Nanobody Mutations Against a DUF465 Domain Protein, Step by Step

Target, a DUF465 domain-containing protein from Rhodobacterales: MLVDDKKRKMDRTAVLQVELATMRQQHRDLDMAIDAIHETANPDMLTLQRLKRQKLAIKDEISRLEDEITPDIIA
Binder, the starting nanobody: EVQLVESGGGLVQPGGSLRLSCAASGRTFGTRLMGWFRQAPGQEREFVALIGIGTSLIDYSDSAKGRFTISRDNAKNTVYLQMNSLKPEDTGVYFCAAITEEPGYKTYWGQGTQVTVSS

Computed backbone of the complex, before any changes:
Amino acid sequence: MLVDDKKRKMDRTAVLQVELATMRQQHRDLDMAIDAIHETANPDMLTLQRLKRQKLAIKDEISRLEDEITPDIIA
Amino acid sequence: EVQLVESGGGLVQPGGSLRLSCAASGRTFGTRLMGWFRQAPGQEREFVALIGIGTSLIDYSDSAKGRFTISRDNAKNTVYLQMNSLKPEDTGVYFCAAITEEPGYKTYWGQGTQVTVSS
């Protein structure tokens, strides 16, 4: 079972890394969306506020996933 | 450079439906987002909907939520806007937009398709 446990742990880390890459791209995409809407002459402030909140939520989740993938080895 | 061709606009009665299409061609490799904006006569262009490429990002303006659905056919590089329960205030020119990831962002616009909601 030690080999199966190690393989299972590697499989989970690989899944988390795929999720992390997806969320980092979503964060960049939200930046692009916010910029595009902000460049209109009368930008929709409710939509901008909603997208900015989504961006913050994704940033928090990225931090959570980074901690889960590479926990503090020293502490 | 990205070229965008919109279609599907027209005249419809209140409560009716229309489906807009936007086909992207050219150097589409770096396109991360596509979406729809609209402009009524004498008004500023306003956001309607956005959809991400390769991510699950979808967002709508408050006026579009619950009535409009944006979707994407990746094989055709085409984005759709299904517009239901149309109201006279939805009247305007609908522009497709493509946002590319280059050194700096670049937004490409289509020529627009007219949507008129009138009894």
């Amino acid at each position: 079972m030690l080999v199966d446990d190690k393989k299972r742990k590697m499989d989970r880390t690989a899944v988390l890394q795929v999720e992390l890459a997806t969320m980092r791209q979503q964060h960049r995409d939200l930046d692009m969306a916010i910029d595009a809407i902000h460049e209109t002459a009368n930008p929709d402030m409710l939509t901008l506020q909603r997208l900015k909140r989504q961006k913050l939520a994704i940033k928090d989740e990225i931090s959570r996933l980074e901690d889960e993938i590479t926990p503090d080895i020293i502490a | 450079e990205v070229q965008l061709v919109e279609s599907g606009g027209g005249l419809v009665q209140p409560g009716g439906s229309l489906r807009l299409s936007c086909a992207a061609s050219g150097r589409t490799f770096g396109t991360r987002l596509m979406g729809w904006f609209r402009q009524a006569p004498g008004q500023e262009r306003e956001f309607v909907a956005l959809i991400g490429i390769g991510t699950s990002l979808i967002d709508y303006s408050d006026s579009a939520k619950g009535r409009f659905t944006i979707s994407r056919d990746n094989a055709k590089n085409t984005v759709y806007l299904q517009m239901n329960s149309l109201k006279p205030e939805d009247t305007g020119v609908y522009f497709c937009a493509a946002i590319t990831e280059e050194p700096g962002y670049k937004t490409y616009w289509g020529q627009g398709t007219q949507v008129t909601v009138s009894s």

Where does the nanobody sit? It lies on the target's two helices and the loop joining them. On the first helix the site runs from Gln25 to Glu39, with Met32, Ala33, Ala36 and Ile37 as its greasy part and Arg28 and Asp29 as charged neighbours. Thr40, Ala41 and Asp44 belong to the loop, and Leu46 to Gln54, including Arg50, to the second helix.

What holds the starting design there? In the binder's CDR1, Arg32 forms a salt bridge with target Asp29, and Leu33 lies against Asp29, Met32 and Ala33. In CDR2, Leu57 touches Asp29 and Leu30, while Asp59 pairs with Arg50. In CDR3, Ile99 covers Met32 and Ala36, Glu101 pairs with Arg28, and Tyr105 rests on Met32 and Asp35. Framework residues Phe37, Glu44, Phe47, Tyr60 and Asp62 add contacts around the loop and Arg50.

How is each change judged? Both the structures and the verdicts on binding are computed; nothing here has been measured. Each step is compared with the running best, which at first is the starting design.

Is the interaction with the target likely to be reinforced by Leu57Tyr in CDR2 together with Thr100Val in CDR3?
Result: No, it is predicted to be undermined, and the running best stays. Leu57 had touched target Asp29 and Leu30, and Thr100 only grazed Met32. The model finds no dependable placement for the double mutant, so its new contacts are unknown. Tyrosine is bulkier and more polar than leucine, which may suit Leu30 less well, but this step cannot separate the two mutations.

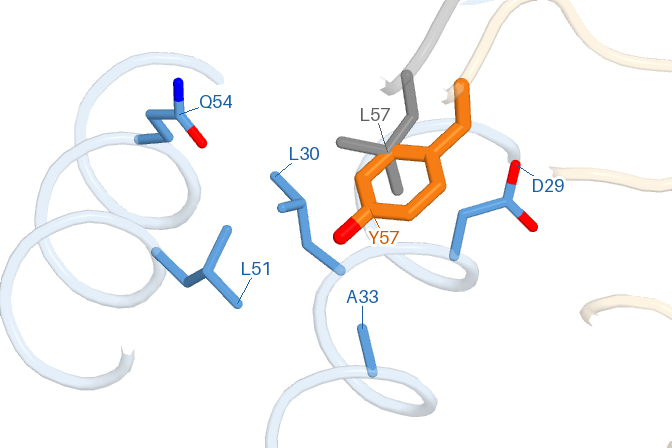
Close-up of Leu57Tyr near target residues Asp29, Leu30, Ala33, Leu51 and Gln54, with the old side chain in gray, the new one in orange and the target's residues in blue. The close-ups each come from a single predicted structure, whose polar contacts are dashed; the description keeps to bonds found in a majority of the models.

Tell me plainly whether Thr107Leu, in CDR3, helps or harms the binder's binding.
Result: It harms it, by prediction, and the running best is kept. Thr107 makes only a marginal contact with target Ala36. Leucine is larger and greasy, which might seem to suit an alanine, yet the modelled complex is not settled enough to show where it goes. The contacts leave this loss unexplained.

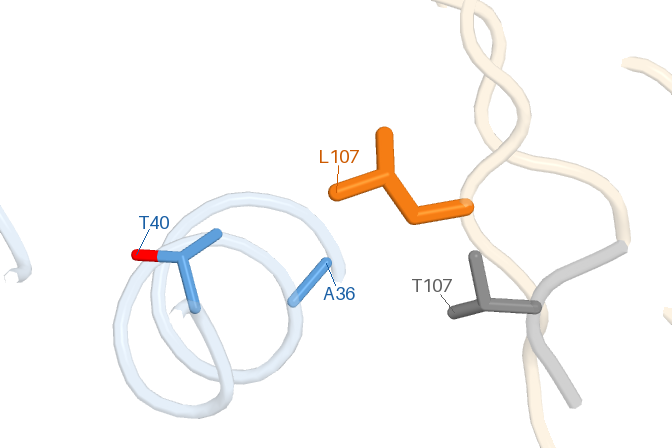
Close-up of Thr107Leu with target residues Ala36 and Thr40.

Good or bad for binding: Ile53His, in CDR2?
Result: Neither good nor bad; predicted binding is about the same, and the mutation is not carried forward. Neither the isoleucine nor the histidine has a lasting contact with the target, which probably explains the small effect. Elsewhere, binder Arg32 gains packing against Asp29, while Phe37 loses its contact with Ile37 and Thr55 its hydrogen bond to Asp29.

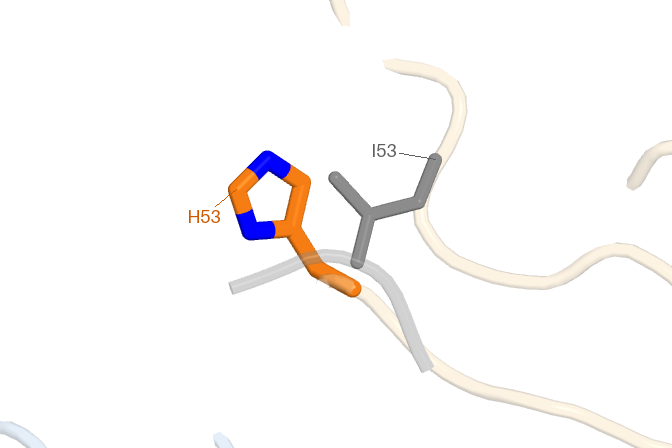
Close-up of Ile53His, with no target residue close enough to be drawn.

Is it true, as my colleague thinks, that the Leu33Gly variant of the binder binds the target more poorly than the running best? I would value your opinion.
Result: Yes, your colleague is right as far as the prediction goes, and the drop is large. The running best does not change. Leu33, in CDR1, lies against target Asp29, Met32 and Ala33. Glycine has no side chain to cover them, a likely reason for the loss, though the variant's own pose is uncertain.

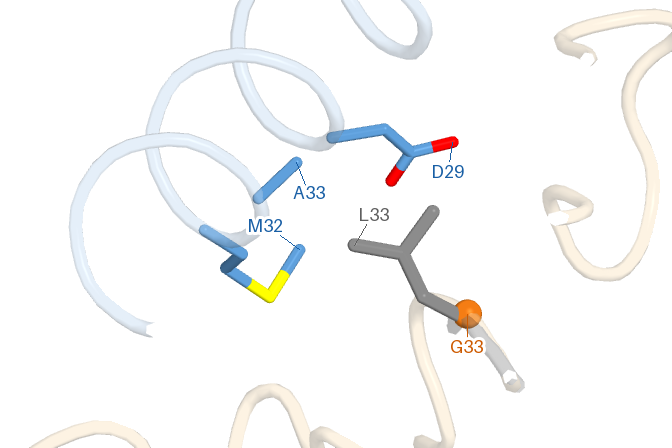
Close-up of Leu33Gly, the variant laid onto the earlier design's pose, with target residues Asp29, Met32 and Ala33.

Is the interaction with the target likely to be reinforced by Leu50Tyr, in CDR2?
Result: No, the model expects it to be undermined, so Leu50 remains. The leucine makes slight contact with target Ala33 and Ile37, two greasy residues. Tyrosine brings a larger ring and a polar hydroxyl, which may be hard to accommodate there. No reliable placement emerges to confirm that.

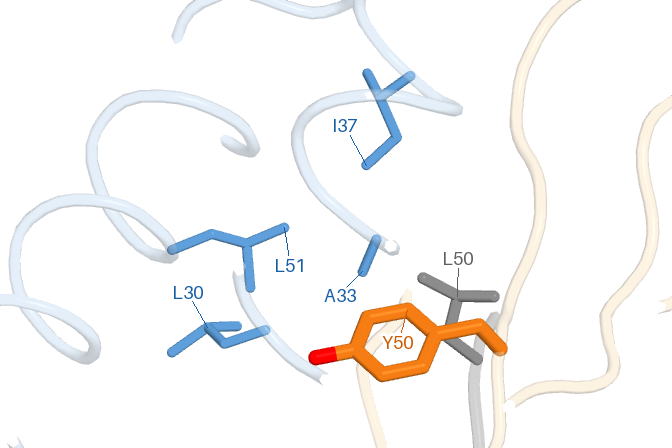
Close-up of Leu50Tyr with target residues Leu30, Ala33, Ile37 and Leu51.

Tell me plainly whether Tyr105Glu and Thr107Ser, both in CDR3, help or harm the binder's binding when made together.
Result: They harm it, according to the prediction, and neither is kept. Tyr105 had rested on target Met32 and Asp35, and Thr107 had grazed Ala36. Glutamate puts a negative charge near the negative Asp35, a plausible source of repulsion. The pair was tested only together, however, and its pose is unclear.

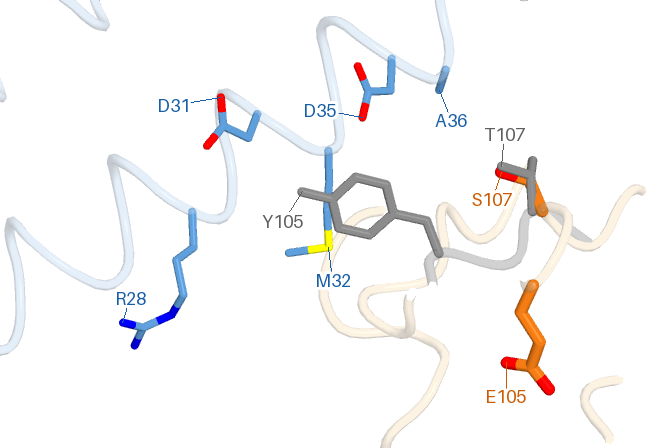
Close-up of Tyr105Glu and Thr107Ser, the variant laid onto the earlier design's pose, with target residues Arg28, Asp31, Met32, Asp35 and Ala36.

Good or bad for binding: Arg32Glu, in CDR1?
Result: Bad, and by a wide margin in the prediction; the running best stands. Arg32 forms a salt bridge with target Asp29 and also packs against Gln25 and Met32. Glutamate reverses the charge, so attraction to Asp29 would probably become repulsion. The model cannot place this variant with confidence.

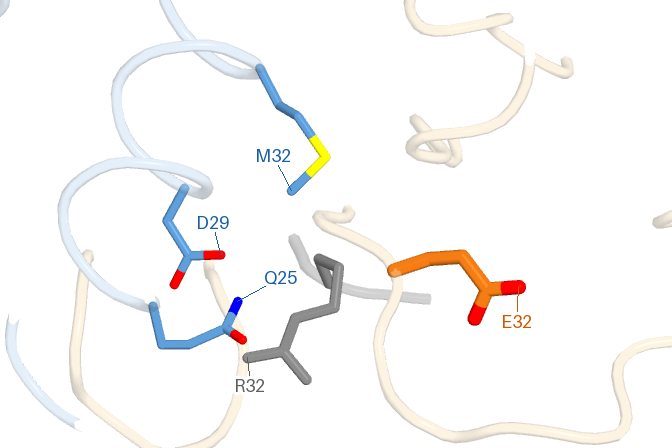
Close-up of Arg32Glu with target residues Gln25, Asp29 and Met32.

Is it true, as my colleague thinks, that the variant with Leu33Gln in CDR1, Ser56Asn in CDR2 and Tyr105Ser in CDR3 binds the target more poorly than the running best? I would value your opinion.
Result: Yes, your colleague's view matches the prediction, and all three mutations are dropped. Leu33 had covered target Asp29, Met32 and Ala33, Ser56 had a hydrogen bond to Gln26, and Tyr105 had rested on Met32 and Asp35. Glutamine is a polar replacement for a greasy residue beside Met32 and Ala33, which may contribute. With three changes and no firm pose, the blame cannot be divided.

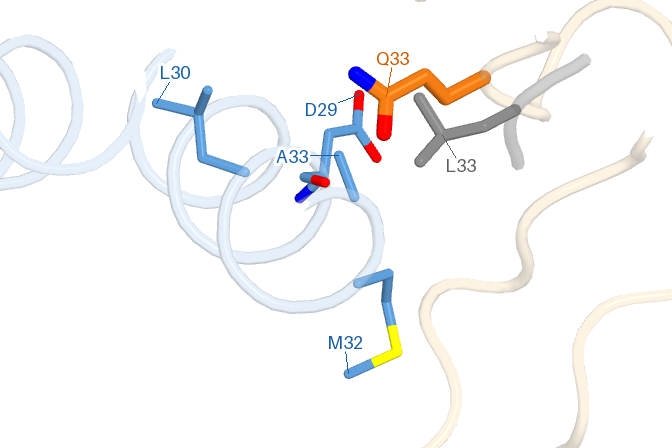
Close-up of Leu33Gln with target residues Asp29, Leu30, Met32 and Ala33.

Is the interaction with the target likely to be reinforced by Thr100Val alone, in CDR3?
Result: No, it is likely left as it is; the predicted binding is comparable, and the running best keeps Thr100. The threonine barely reached target Met32, and the valine has no lasting contact. Since this mutation alone changes little, the earlier loss with Leu57Tyr probably owes more to the tyrosine, unless the two act jointly.

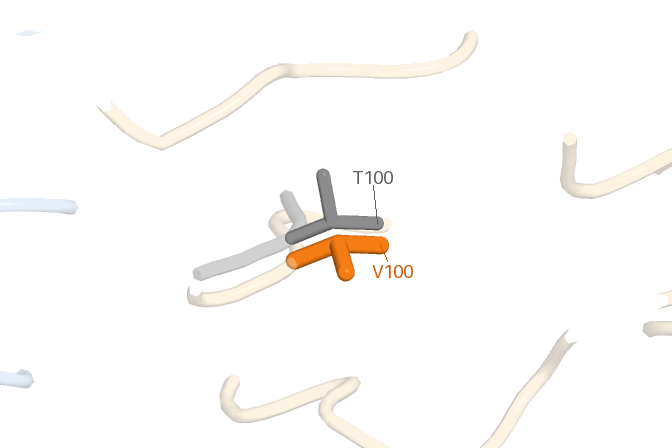
Close-up of Thr100Val, with no target residue close enough to be drawn.

Tell me plainly whether Arg32Gln in CDR1 and Tyr105Ile in CDR3, made together, help or harm the binder's binding.
Result: They harm it, in the model's judgement, and the running best is unchanged. Arg32 had its salt bridge to target Asp29, and Tyr105 its contacts with Met32 and Asp35. Glutamine carries no charge, so it cannot keep that salt bridge, a likely part of the loss. The share due to isoleucine is unknown, and the variant's pose is not trustworthy.

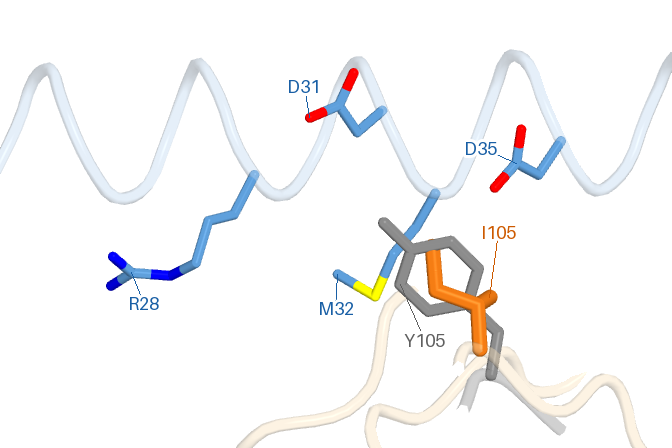
Close-up of Tyr105Ile with target residues Arg28, Asp31, Met32 and Asp35.

Good or bad for binding: Thr55Phe, in CDR2?
Result: Neither; the prediction is about level, and the mutation is not adopted. Thr55 had touched target Gln25 and Gln26 and had a hydrogen bond to Asp29, whereas phenylalanine keeps no steady contact. Arg32 gains packing against Asp29, which may offset some of that loss.

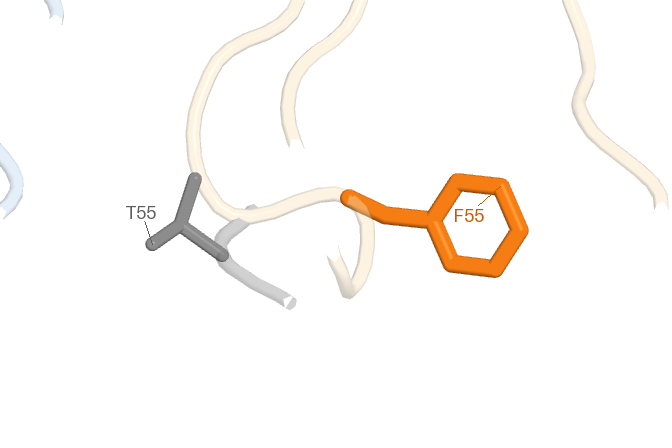
Close-up of Thr55Phe, the old binder laid onto the new pose, with no target residue close enough to be drawn.

Is it true, as my colleague thinks, that the Tyr105Lys variant of the binder binds the target more poorly than the running best? I would value your opinion.
Result: No, it is predicted to bind more strongly, and it becomes the new running best. In CDR3, Lys105 touches the same target residues as the tyrosine did, Met32 and Asp35. What differs is its positive charge, which probably suits the negative Asp35, although no salt bridge is modelled. Binder Arg32 also gains packing against Asp29.

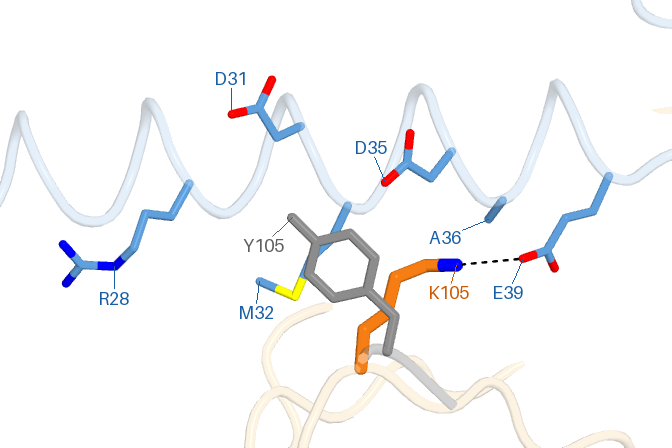
Close-up of Tyr105Lys with target residues Arg28, Asp31, Met32, Asp35, Ala36 and Glu39.

Is the interaction with the target likely to be reinforced by Leu57Ile in CDR2 together with Thr107Lys in CDR3?
Result: Yes, it is predicted to be reinforced, and both mutations enter the running best. Ile57 keeps the leucine's contacts with target Asp29 and Leu30. Thr107 had only brushed Ala36 and Glu39, while Lys107 forms a salt bridge with Glu39, a plausible source of the gain. Asp59 also gains contact with Thr47, and the backbone of Asp62 a hydrogen bond to Asp44. The two mutations are not separated here.

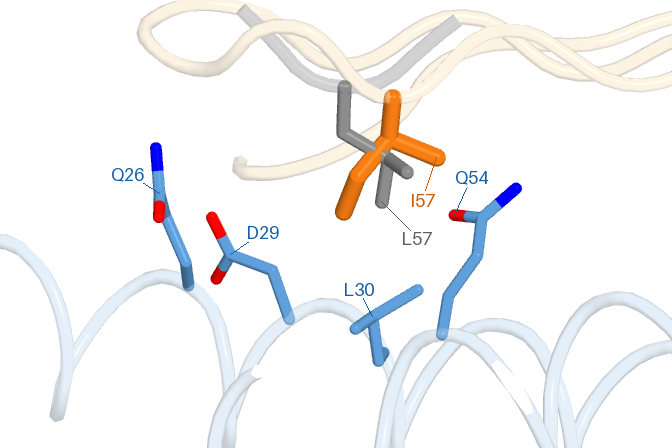
Close-up of Leu57Ile with target residues Gln26, Asp29, Leu30 and Gln54.

Tell me plainly whether Ile57Leu in CDR2, with Ile99Pro and Thr100Val in CDR3, helps or harms the binder's binding.
Result: The combination harms it, by prediction, and the running best is retained. Leu57 now touches target Leu51 and Gln54 instead of Asp29 and Leu30. Pro99 keeps Met32 but exchanges Ala36 for Asp29, and Val100 packs on Met32. Arg32 and Leu33 both lose contact with Met32, and Leu33 also leaves Ala33. Other contacts are gained, so the tally does not clearly explain the result or single out one mutation.

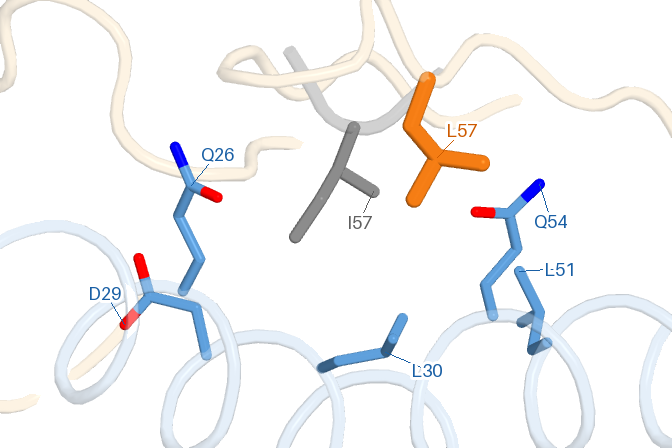
Close-up of Ile57Leu with target residues Gln26, Asp29, Leu30, Leu51 and Gln54.

Good or bad for binding: Lys107Ile, in CDR3?
Result: Bad, the model predicts, so Lys107 stays. Isoleucine packs on target Ala36 but, being uncharged, cannot keep the salt bridge with Glu39, which probably accounts for much of the loss. The salt bridge between binder Glu101 and Arg28 also disappears, as do the Thr55 contact with Gln26 and the Asp62 backbone bond to Asp44. As a single mutation, this supports lysine over isoleucine here.

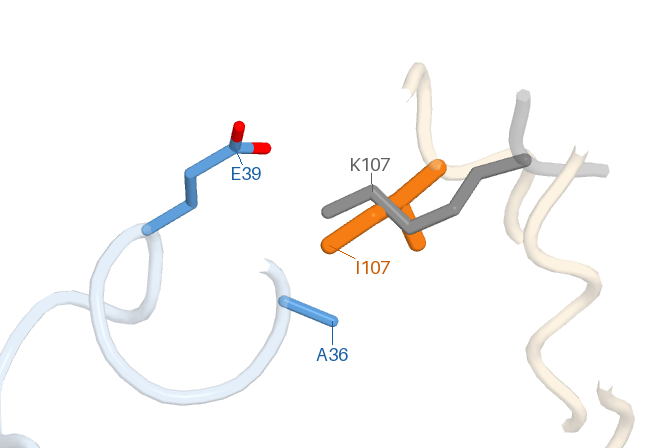
Close-up of Lys107Ile with target residues Ala36 and Glu39.

Is it true, as my colleague thinks, that the variant with Arg32Lys in CDR1 and Ser56Thr and Ile57Tyr in CDR2 binds the target more poorly than the running best? I would value your opinion.
Result: Yes, the prediction agrees with your colleague, and the fall is large. None of the three is kept. Arg32 had paired with target Asp29 and packed against Gln25 and Met32, Ser56 barely met Gln26, and Ile57 lay on Asp29 and Leu30. Tyrosine at position 57 again brings bulk and polarity beside Leu30, a possible factor. The pose is too uncertain to apportion the loss.

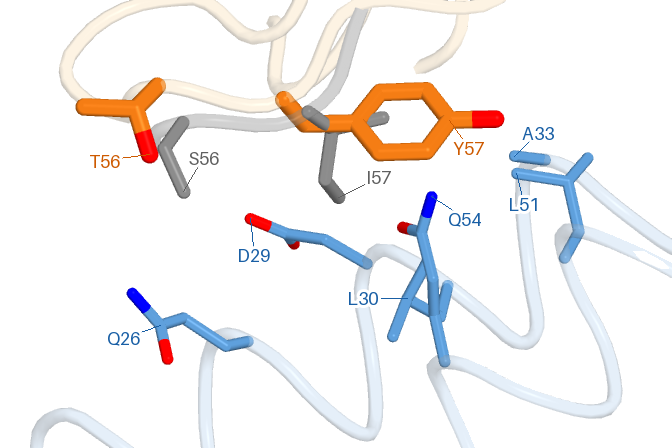
Close-up of Ile57Tyr and Ser56Thr, the variant laid onto the earlier design's pose, with target residues Gln26, Asp29, Leu30, Ala33, Leu51 and Gln54.

Is the interaction with the target likely to be reinforced by Arg32Lys and Leu33Ile, both in CDR1?
Result: No, it is predicted to be badly undermined, and the running best holds. Arg32 had its salt bridge and packing around target Asp29, and Leu33 lay on Met32 and Ala33. Both replacements are conservative: lysine keeps the positive charge and isoleucine stays greasy. Charge and greasiness alone therefore do not explain the loss, and no dependable pose shows what does.

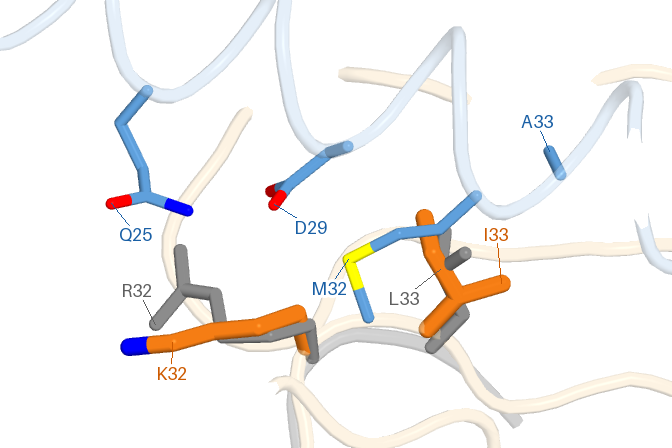
Close-up of Arg32Lys and Leu33Ile with target residues Gln25, Asp29, Met32 and Ala33.

Tell me plainly whether Gly52Ser and Gly54Asp in CDR2, with Ile99Leu in CDR3, help or harm the binder's binding.
Result: Together they help, by prediction, and all three join the new running best. Leu99 keeps the isoleucine's contacts with target Met32 and Ala36. Ser52 has no steady contact, and Asp54 only skims Gln26. The backbone of Ser56 gains a hydrogen bond to Gln54, while Leu33, Thr55 and Asp59 each lose a contact. The contacts do not show which mutation matters.

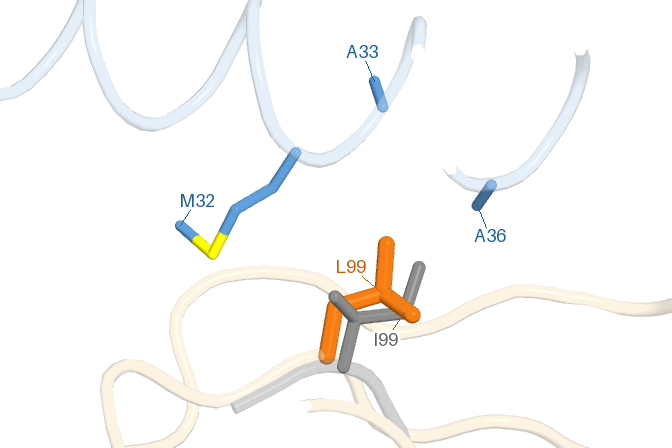
Close-up of Ile99Leu with target residues Met32, Ala33 and Ala36.

Good or bad for binding: Leu33Ile in CDR1, Ser56Pro in CDR2 and Glu101Ile in CDR3?
Result: Bad, with a large predicted loss, and the running best is untouched. Glu101 had a salt bridge with target Arg28 and a hydrogen bond to Gln25; the uncharged Ile101 can make neither and barely reaches Met32, a likely contributor. Ile33 trades Met32 for Ala33, and Pro56 touches Gln26 but loses the backbone bond to Gln54. New contacts from Ser52 and Thr55 do not rescue the combination.

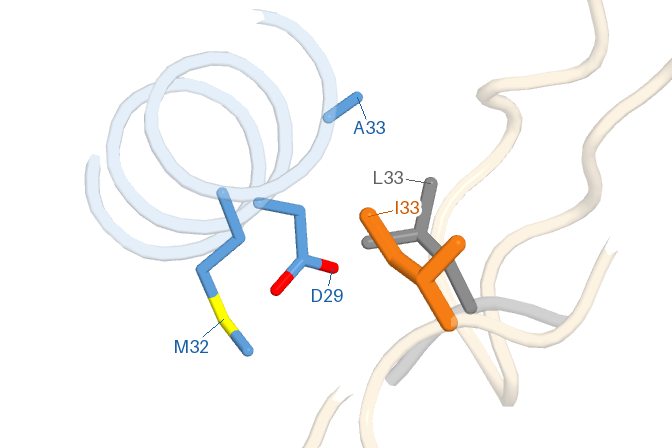
Close-up of Leu33Ile with target residues Asp29, Met32 and Ala33.

Which design is best overall? It is the running best with Gly52Ser, Gly54Asp, Leu57Ile, Ile99Leu, Tyr105Lys and Thr107Lys. It is predicted to bind far better than the start, though confidence in its modelled interface is only moderate.
Final binder: EVQLVESGGGLVQPGGSLRLSCAASGRTFGTRLMGWFRQAPGQEREFVALISIDTSIIDYSDSAKGRFTISRDNAKNTVYLQMNSLKPEDTGVYFCAALTEEPGKKKYWGQGTQVTVSS

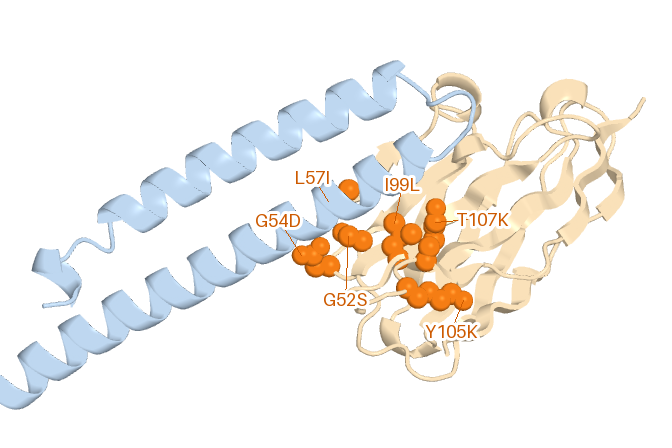
The whole final complex, with the target in pale blue, the binder in pale orange and the side chains that differ from the start as orange spheres.

What does this target want from a binder? In CDR1, the predictions favor arginine at position 32, facing Asp29: glutamate alone is far worse, and glutamine and lysine appear only in losing combinations. Leucine is favored at 33, beside Met32; glycine alone is far worse, while glutamine and isoleucine fail only alongside other mutations.

And in CDR2? A greasy, branched side chain suits position 57, near Leu30. Isoleucine is in the best design, but its advantage over leucine is never isolated, and tyrosine fares badly in both combinations that contain it. Leucine is preferred to tyrosine at 50. Positions 53 and 55 tolerate the single changes tried, with little effect.

What about CDR3? Lysine is favored at 105, near Asp35, and at 107, where it pairs with Glu39. The first gain comes from a single mutation; at 107, lysine beats isoleucine directly. Position 99 suits a greasy residue against Met32 and Ala36, with leucine favored only as part of a group. Keeping Glu101 opposite Arg28 looks prudent, though its replacement was tried only in company.

What should be avoided? The predictions speak against reversing the charge at 32, emptying position 33, or giving up the lysine at 107 for a greasy residue. They also advise caution with seemingly mild swaps in CDR1, since lysine and isoleucine there came with large losses.